Designing a minibinder against the RCK C-terminal domain of BT_1229

The target was the RCK C-terminal domain of BT_1229, an uncharacterized transporter from Bacteroides thetaiotaomicron.

Target sequence: KEDIDWNAIDSELISQRIVVTRPELNGKKLGSLRLRNHYGINISRVYRSGVQLLATPELILQLGDRLTVVGEAAAIQNVEKVLGN

Starting binder sequence: GFEEARRGALRLMLEERNILIAQGIRDADTVLRFRELKLDKLTEVVQAMEDHEAHPEEISPEALNARVEAIRENFKQKVRELFAEALEAQAQ

The predicted pose of the binder on its target:
């Protein structure tokens, strides 16, 4: 049983804010996109009109929503394509 | 689609695989669970920082630091449990 190098573990995941710009996402449930399952990322918060919203599976997305996406840079790039840019 | 995205995510987890190999863990599903714990931990840290940004007068720097430390300690505990469970399963 070896000591775990906790500093080495913490190095590869990042967060990035992405705006929902694809029209087909307007009115869809966040959970219906299955972003965690499909892309290996998570959403920490949704920001809408100056208000932070909880990123629950039931949240109904709107164009202009800003999502804080957590994951590897490559996975986040893939999610950018799904959300708009 | 889905299977391609999942396969791509597994390829990008080489560092997690190396850490698990060093622990003697060979189970591929444990690699995914380990990454899930890392993702959850960072998500919670980012949420704590976002809460502090939104309410700086309600959340002191000390309170933010304490919350982040609690998140990190919980992560460490969950990782130790995951590794112990995986090693026990391999021994059977």
């Amino acid at each position: 049983k070896e000591d775990i190098d906790w500093n080495a573990i913490d190095s590869e995941l990042i967060s990035q804010r992405i705006v929902v710009t694809r029209p087909e996402l307007n009115g869809k449930k966040l959970g219906s996109l299955r972003l965690r399952n499909h892309y290996g990322i998570n959403i920490s918060r949704v920001y809408r009109s100056g208000v932070q919203l909880l990123a629950t599976p039931e949240l109904i997305l709107q164009l202009g929503d800003r999502l804080t996406v957590v994951g590897e840079a490559a996975a986040i790039q893939n999610v950018e394509k799904v959300l708009g840019n | 689609g889905f299977e391609e995205a999942r396969r791509g995510a597994l390829r990008l987890m080489l560092e997690e695989r190396n850490i698990l190999i060093a622990q003697g863990i060979r189970d591929a599903d444990t690699v995914l669970r380990f990454r899930e714990l890392k993702l959850d931990k960072l998500t919670e840290v980012v949420q704590a920082m976002e809460d502090h940004e939104a309410h700086p007068e309600e959340i002191s720097p000390e309170a933010l630091n304490a919350r982040v430390e609690a998140i990190r300690e919980n992560f460490k505990q969950k990782v130790r449990e995951l590794f112990a469970e995986a090693l026990e399963a391999q021994a059977q």

All structures and outcomes here were computed predictions, and none was measured in a laboratory.

1. The first variant carried A22E in binder helix 1, where alanine had only grazed target E2. Predicted binding was essentially unchanged, so the starting sequence remained the working design. The glutamate found no lasting partner, suggesting that this position lay too far out for its charge to matter.

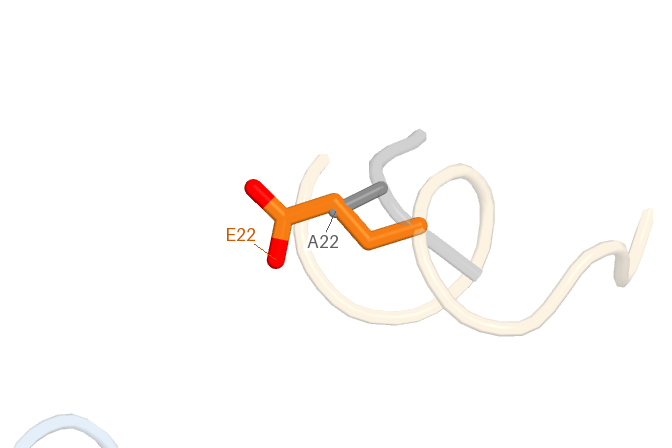
Close-up of A22E, with the old side chain gray and the new one orange; target residues, blue when shown, are too distant to appear. Throughout, dashed lines are the polar contacts of just the one model drawn; only those that persist from model to model count as bonds in the text.

2. F34R replaced a helix 2 phenylalanine that rested against target I9. The replacement was predicted to impair binding and was dropped. The binder could no longer be placed reliably, perhaps because a charged side chain was a poor partner for the hydrophobic isoleucine.

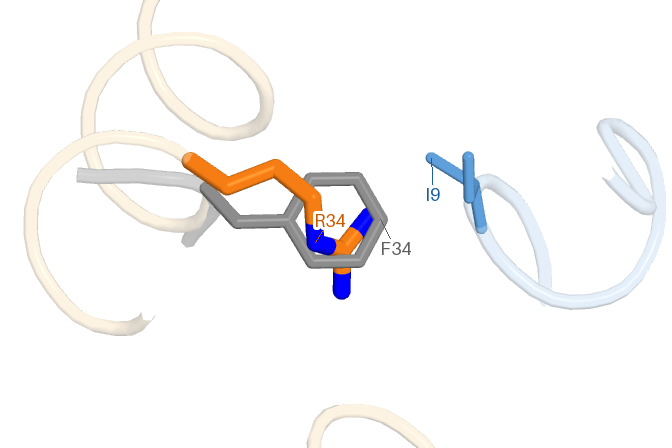
F34R beside target I9.

3. This variant combined F2Y, K38R and D51E. Binder F2 had brushed target N37, K38 had lain against target I9 and hydrogen-bonded to its backbone, and D51 had formed a salt bridge with target R45. Together the replacements were predicted to impair binding, and none was kept. No dependable arrangement emerged. All preserved charge, so altered shape or reach may have been responsible, but no single replacement could be blamed.

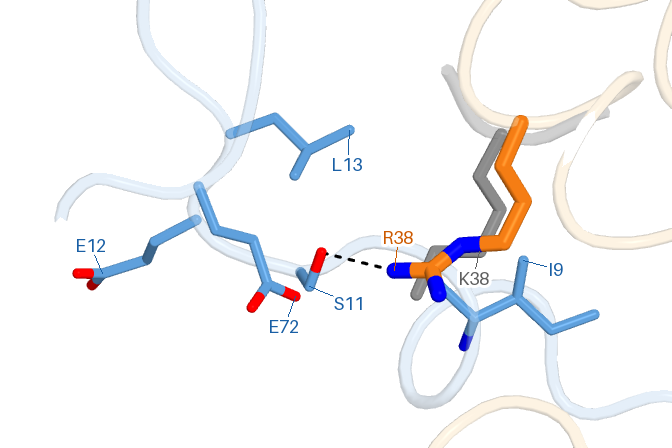
K38R with target I9, S11, E12, L13 and E72.

4. L39F changed a helix 2 leucine nestled among target L13, I41, N42 and V70. Binding was predicted to be impaired, and leucine stayed. The modelled complex was too uncertain to show new contacts, but a rigid ring was plausibly too bulky for this largely hydrophobic site.

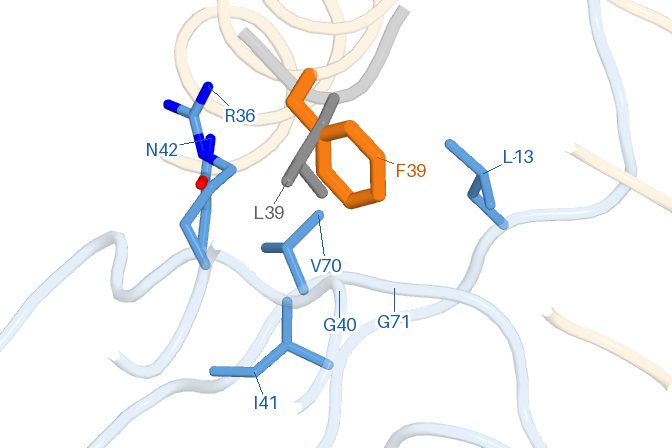
L39F among target residues including L13, I41, N42 and V70.

5. F2T put threonine near the start of helix 1, in place of the phenylalanine that skimmed target N37. It made little difference to predicted binding and was not adopted. Threonine held no persistent contact, although binder A5 now met target A74 and binder L12 met target E12. The ring appeared dispensable.

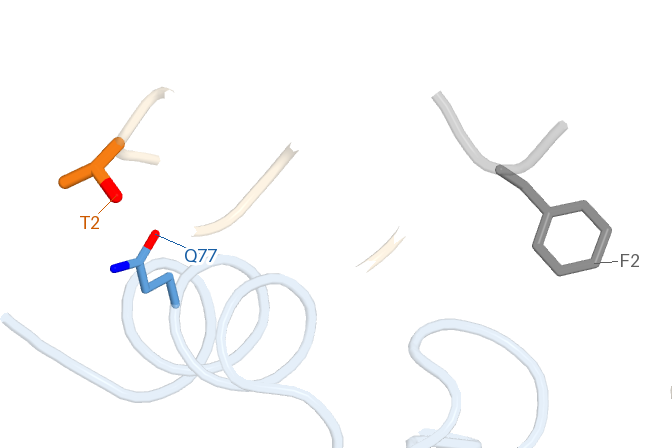
F2T near target Q77, with the old binder laid onto the new pose.

6. In helix 2, R35V replaced an arginine that leaned on target E72 and formed a salt bridge with it. Valine was predicted to impair binding, so arginine was retained. The binder's placement became uncertain, probably because a short, uncharged side chain could neither reach nor pair with the glutamate.

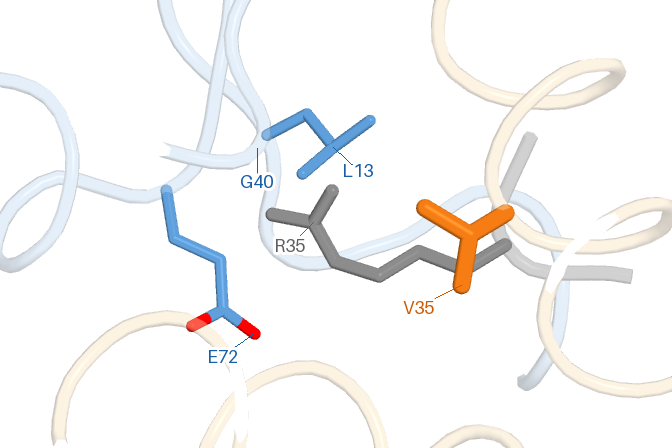
R35V with target L13, G40 and E72.

7. R6K exchanged one basic residue for another at a helix 1 position with no regular target partner. Predicted binding stayed about level, and the working design was left alone. Lysine also made no lasting contact, as might be expected of a mild change outside the interface.

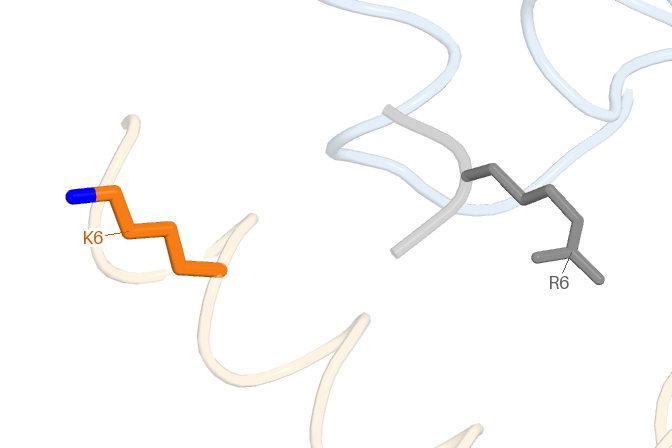
R6K, with the old binder laid onto the new pose and no target residue close enough to draw.

8. E53K reversed the charge of a helix 2 glutamate that formed a salt bridge with target R17. The prediction was impaired binding, and the variant was set aside. It gave no trustworthy pose. The likely cause was the exchange of an attractive pair for two positive charges.

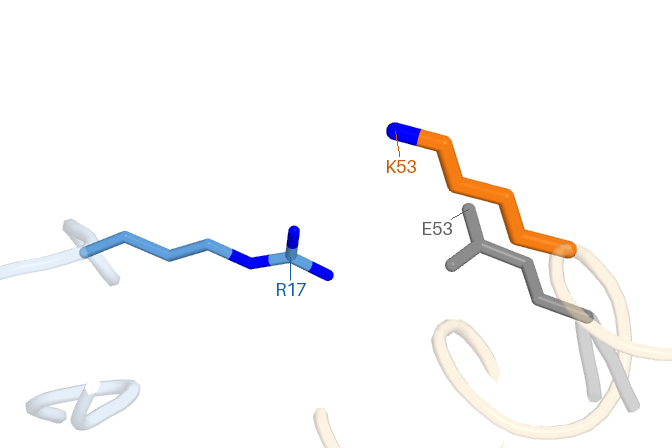
E53K beside target R17.

9. L39Y placed tyrosine where binder leucine contacted target L13, I41, N42 and V70. This was predicted to impair binding and was discarded. As with phenylalanine, no clear binding geometry resulted, strengthening the inference that the site lacked room for an aromatic ring.

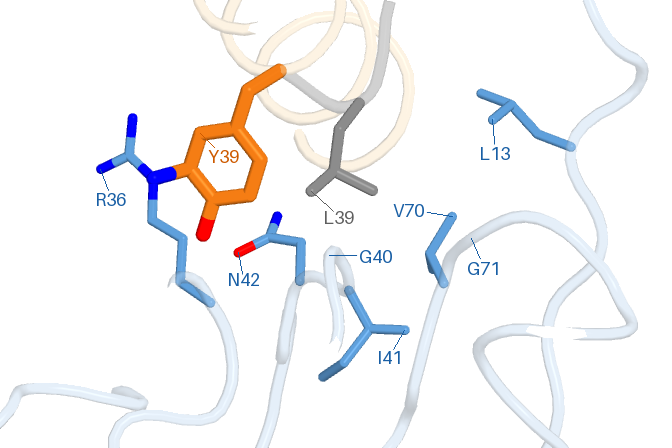
L39Y among target residues including L13, I41, N42 and V70.

10. R6E, A22K and R35V came together. Binder R6 had no regular partner, A22 lay at the fringe of target E2, and R35 paired with target E72. The combination was predicted to impair binding and was not kept. Its contacts could not be read with confidence. R35V had behaved similarly alone and was probably enough to account for the result.

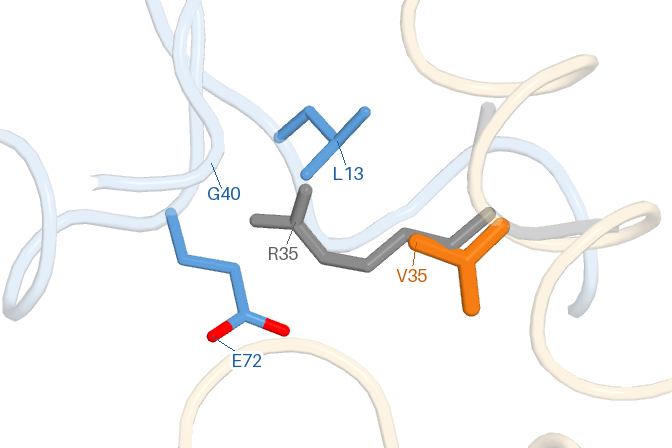
The R35V replacement with target L13, G40 and E72.

11. L42M altered a helix 2 leucine that sat against target L13, I14 and V70. Methionine was predicted to improve binding, and this variant became the working design. It touched the same residues, so the contacts alone did not explain the gain. Its flexible, unbranched chain may have fitted the hydrophobic surface more comfortably.

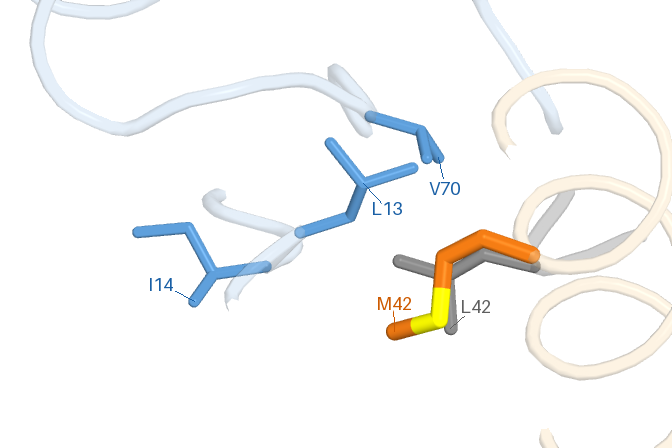
L42M with target L13, I14 and V70.

12. R11D, L20F and R72K were added to the working design. Binder R11 and L20, in helix 1, had no stable target contacts, while R72, in helix 3, formed a salt bridge with target D10. The set was predicted to improve binding greatly, and all three were carried forward. The pose shifted: F20 lay against target W6, whereas D11 and K72 had no lasting partners. Binder R17 also met target W6 and hydrogen-bonded to target N7, and binder L10 reached target E12. Binder F34 and F75 left target I9, and binder L12 left target E72. Aromatic contact with the tryptophan may have drawn helix 1 in, but the replacements' separate shares were unresolved.

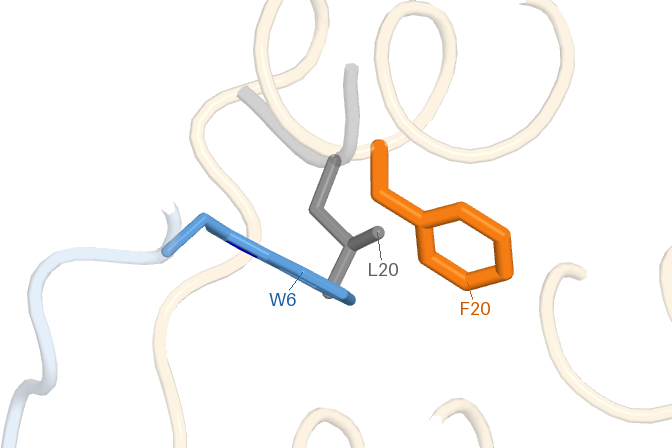
L20F beside target W6, with the old binder laid onto the new pose.

13. F20A removed the binder ring that lay against target W6. Alanine was predicted to impair binding, so F20 stayed. The small side chain made no stable contact, and the pose shifted. Binder R17 lost target W6 and N7, and binder L10 lost target E12, while binder E15 and E16 approached the like charges of target E12 and E72. This supported a role for the ring in positioning helix 1, without showing that it explained the whole preceding gain.

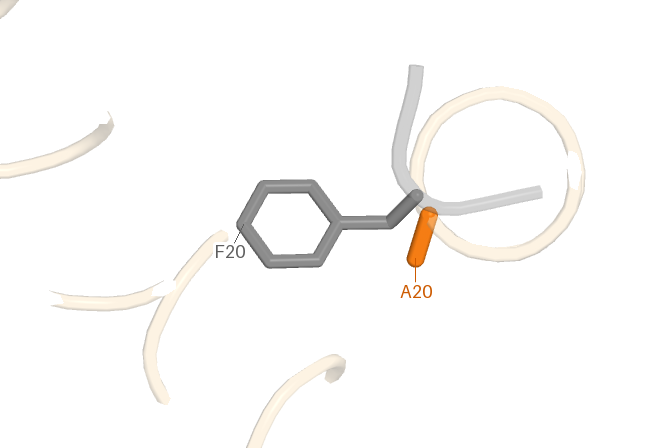
F20A, with the old binder laid onto the new pose and no target residue in drawing range.

14. R26K changed an arginine in the loop after helix 1 that rested on target D3. Although it conserved charge, the replacement was predicted to impair binding and was rejected. Lysine held no contact, binder I25 and F34 lost their interactions with target W6, and binder R17 lost its hydrogen bond to the backbone of target D10. Arginine's broad guanidinium group may have steadied this region.

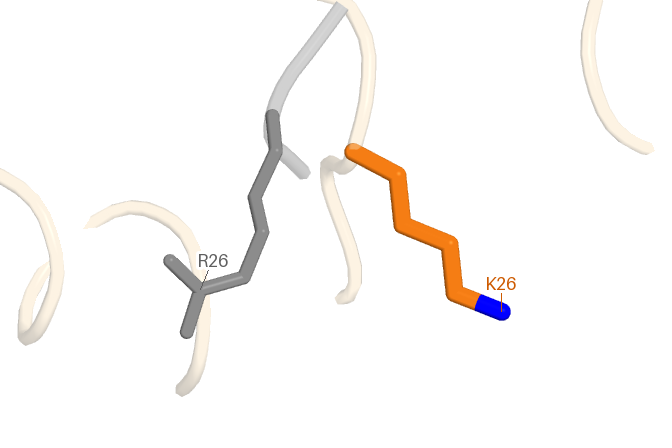
R26K, with the old binder laid onto the new pose and no target residue near enough to show.

15. This variant joined R6N, L39S and E50W. Binder R6 had lightly touched target E12 and L13, and L39 had occupied the site at target L13, I41, N42 and V70. Binder E50 had a salt bridge to target R17, hydrogen bonds to target S44, Y47 and T68, and contact with target R45. Binding was predicted to be severely impaired, and the working design stood. In a different pose, N6 and S39 hydrogen-bonded to target Y39 and R36 respectively, and W50 lay against target R45. Losing both a hydrophobic anchor and a polar network was a likely cause, though their effects could not be separated.

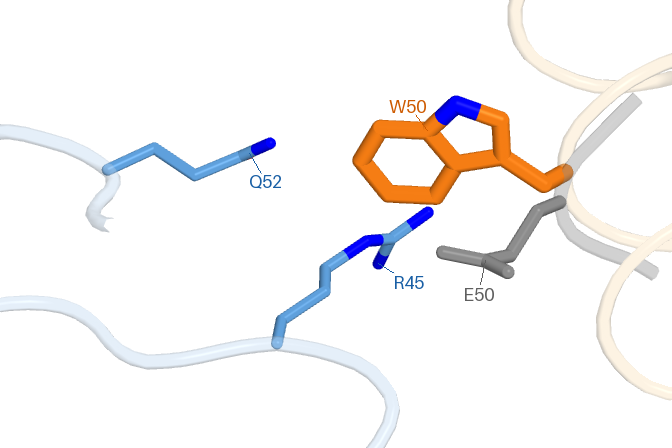
E50W with target R45 and Q52, the old binder laid onto the new pose.

16. E81A replaced a helix 3 glutamate that had no consistent contact with the target. It was predicted to impair binding and was not retained. Alanine had no partner either, yet the pose shifted: binder I19, F34 and K38 met target I9, while binder L10 lost target E12 and binder R17 lost target W6 and N7. Local contacts did not explain this result.

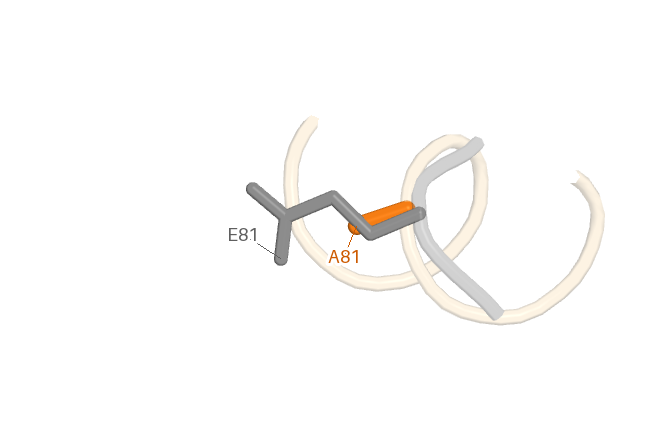
E81A, with the old binder laid onto the new pose and no target residue close enough to appear.

17. E36K, L39V and E50R all fell in helix 2. Binder E36 had paired with target R36, L39 had filled the site around target L13 and V70, and E50 had engaged target R17, S44, R45, Y47 and T68. The trio was predicted to impair binding sharply and was dropped. The binder adopted another pose, with K36 unpartnered, V39 against target R36, and R50 hydrogen-bonded to the backbone of target S44. Positive charges facing target arginines probably contributed, as may the smaller side chain at 39, but none was tested alone.

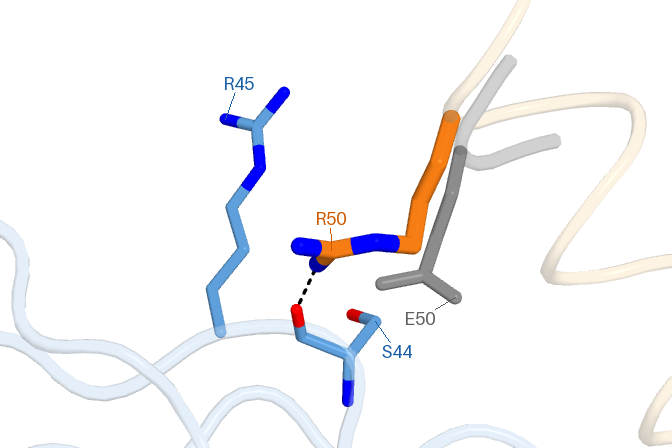
E50R with target S44 and R45, the old binder laid onto the new pose.

18. R35Y replaced an arginine that, in the working design, lay along target I9 and D10, hydrogen-bonded to the I9 backbone and formed a salt bridge with target E72. Tyrosine was predicted to impair binding greatly, and arginine stayed. Y35 instead rested on target G40 and hydrogen-bonded to its backbone. The pose shifted, and helix 1 traded contacts with target W6, N7 and E12 for others with target A8, I9 and S11. Taken with R35V, this suggested that the position needed both reach and positive charge.

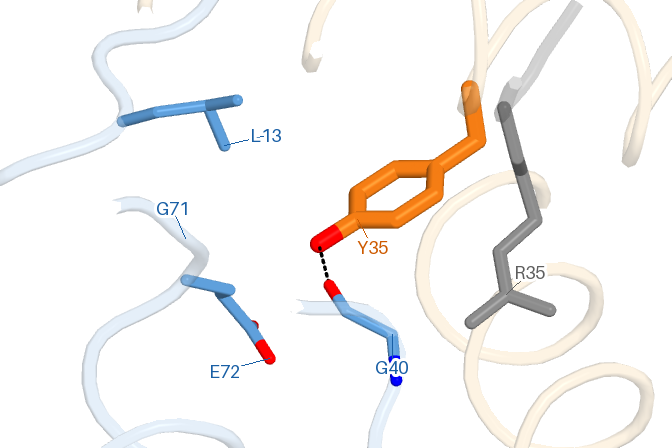
R35Y with target L13, G40, G71 and E72, the old binder laid onto the new pose.

The best design overall was variant 12, carrying R11D, L20F, L42M and R72K. It was predicted to bind far better than the starting design, with a confidently modelled interface.

Final binder sequence: GFEEARRGALDLMLEERNIFIAQGIRDADTVLRFRELKLDKMTEVVQAMEDHEAHPEEISPEALNARVEAIKENFKQKVRELFAEALEAQAQ

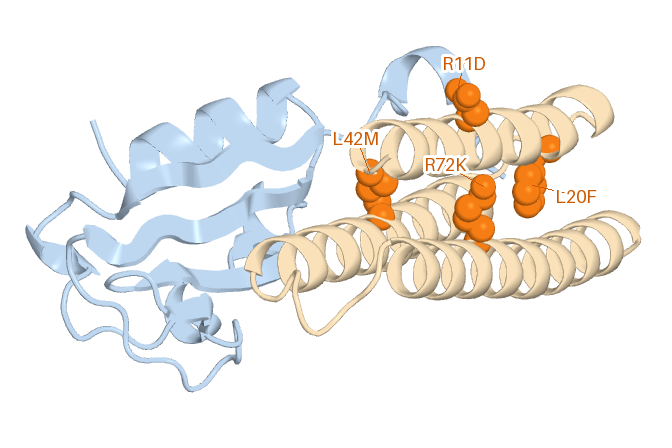
The whole final complex, with the target pale blue, the binder pale orange and side chains that differ from the start as orange spheres.

The predictions favored an interface carried by binder helix 2, with nonaromatic hydrophobic side chains facing target L13 and V70: leucine at 39 and methionine at 42. Around these they favored complementary charges, with binder R35 facing target E72 and binder E53 facing target R17. Binder E36 and D40 also paired with target R36, E50 with target R17, and D51 with target R45, although these acids were never replaced individually. A second patch surrounded target W6, where the predictions favored an aromatic residue at binder position 20, accompanied by binder R17 and F34, and arginine at loop position 26.

The predictions disfavored aromatic rings at binder position 39, valine or tyrosine at 35, arginine at 34, lysine at 26, alanine at 20 or 81, and positive charges opposite the target's arginines. Binder positions 2, 6 and 22 tolerated the single replacements tried, but offered no predicted gain.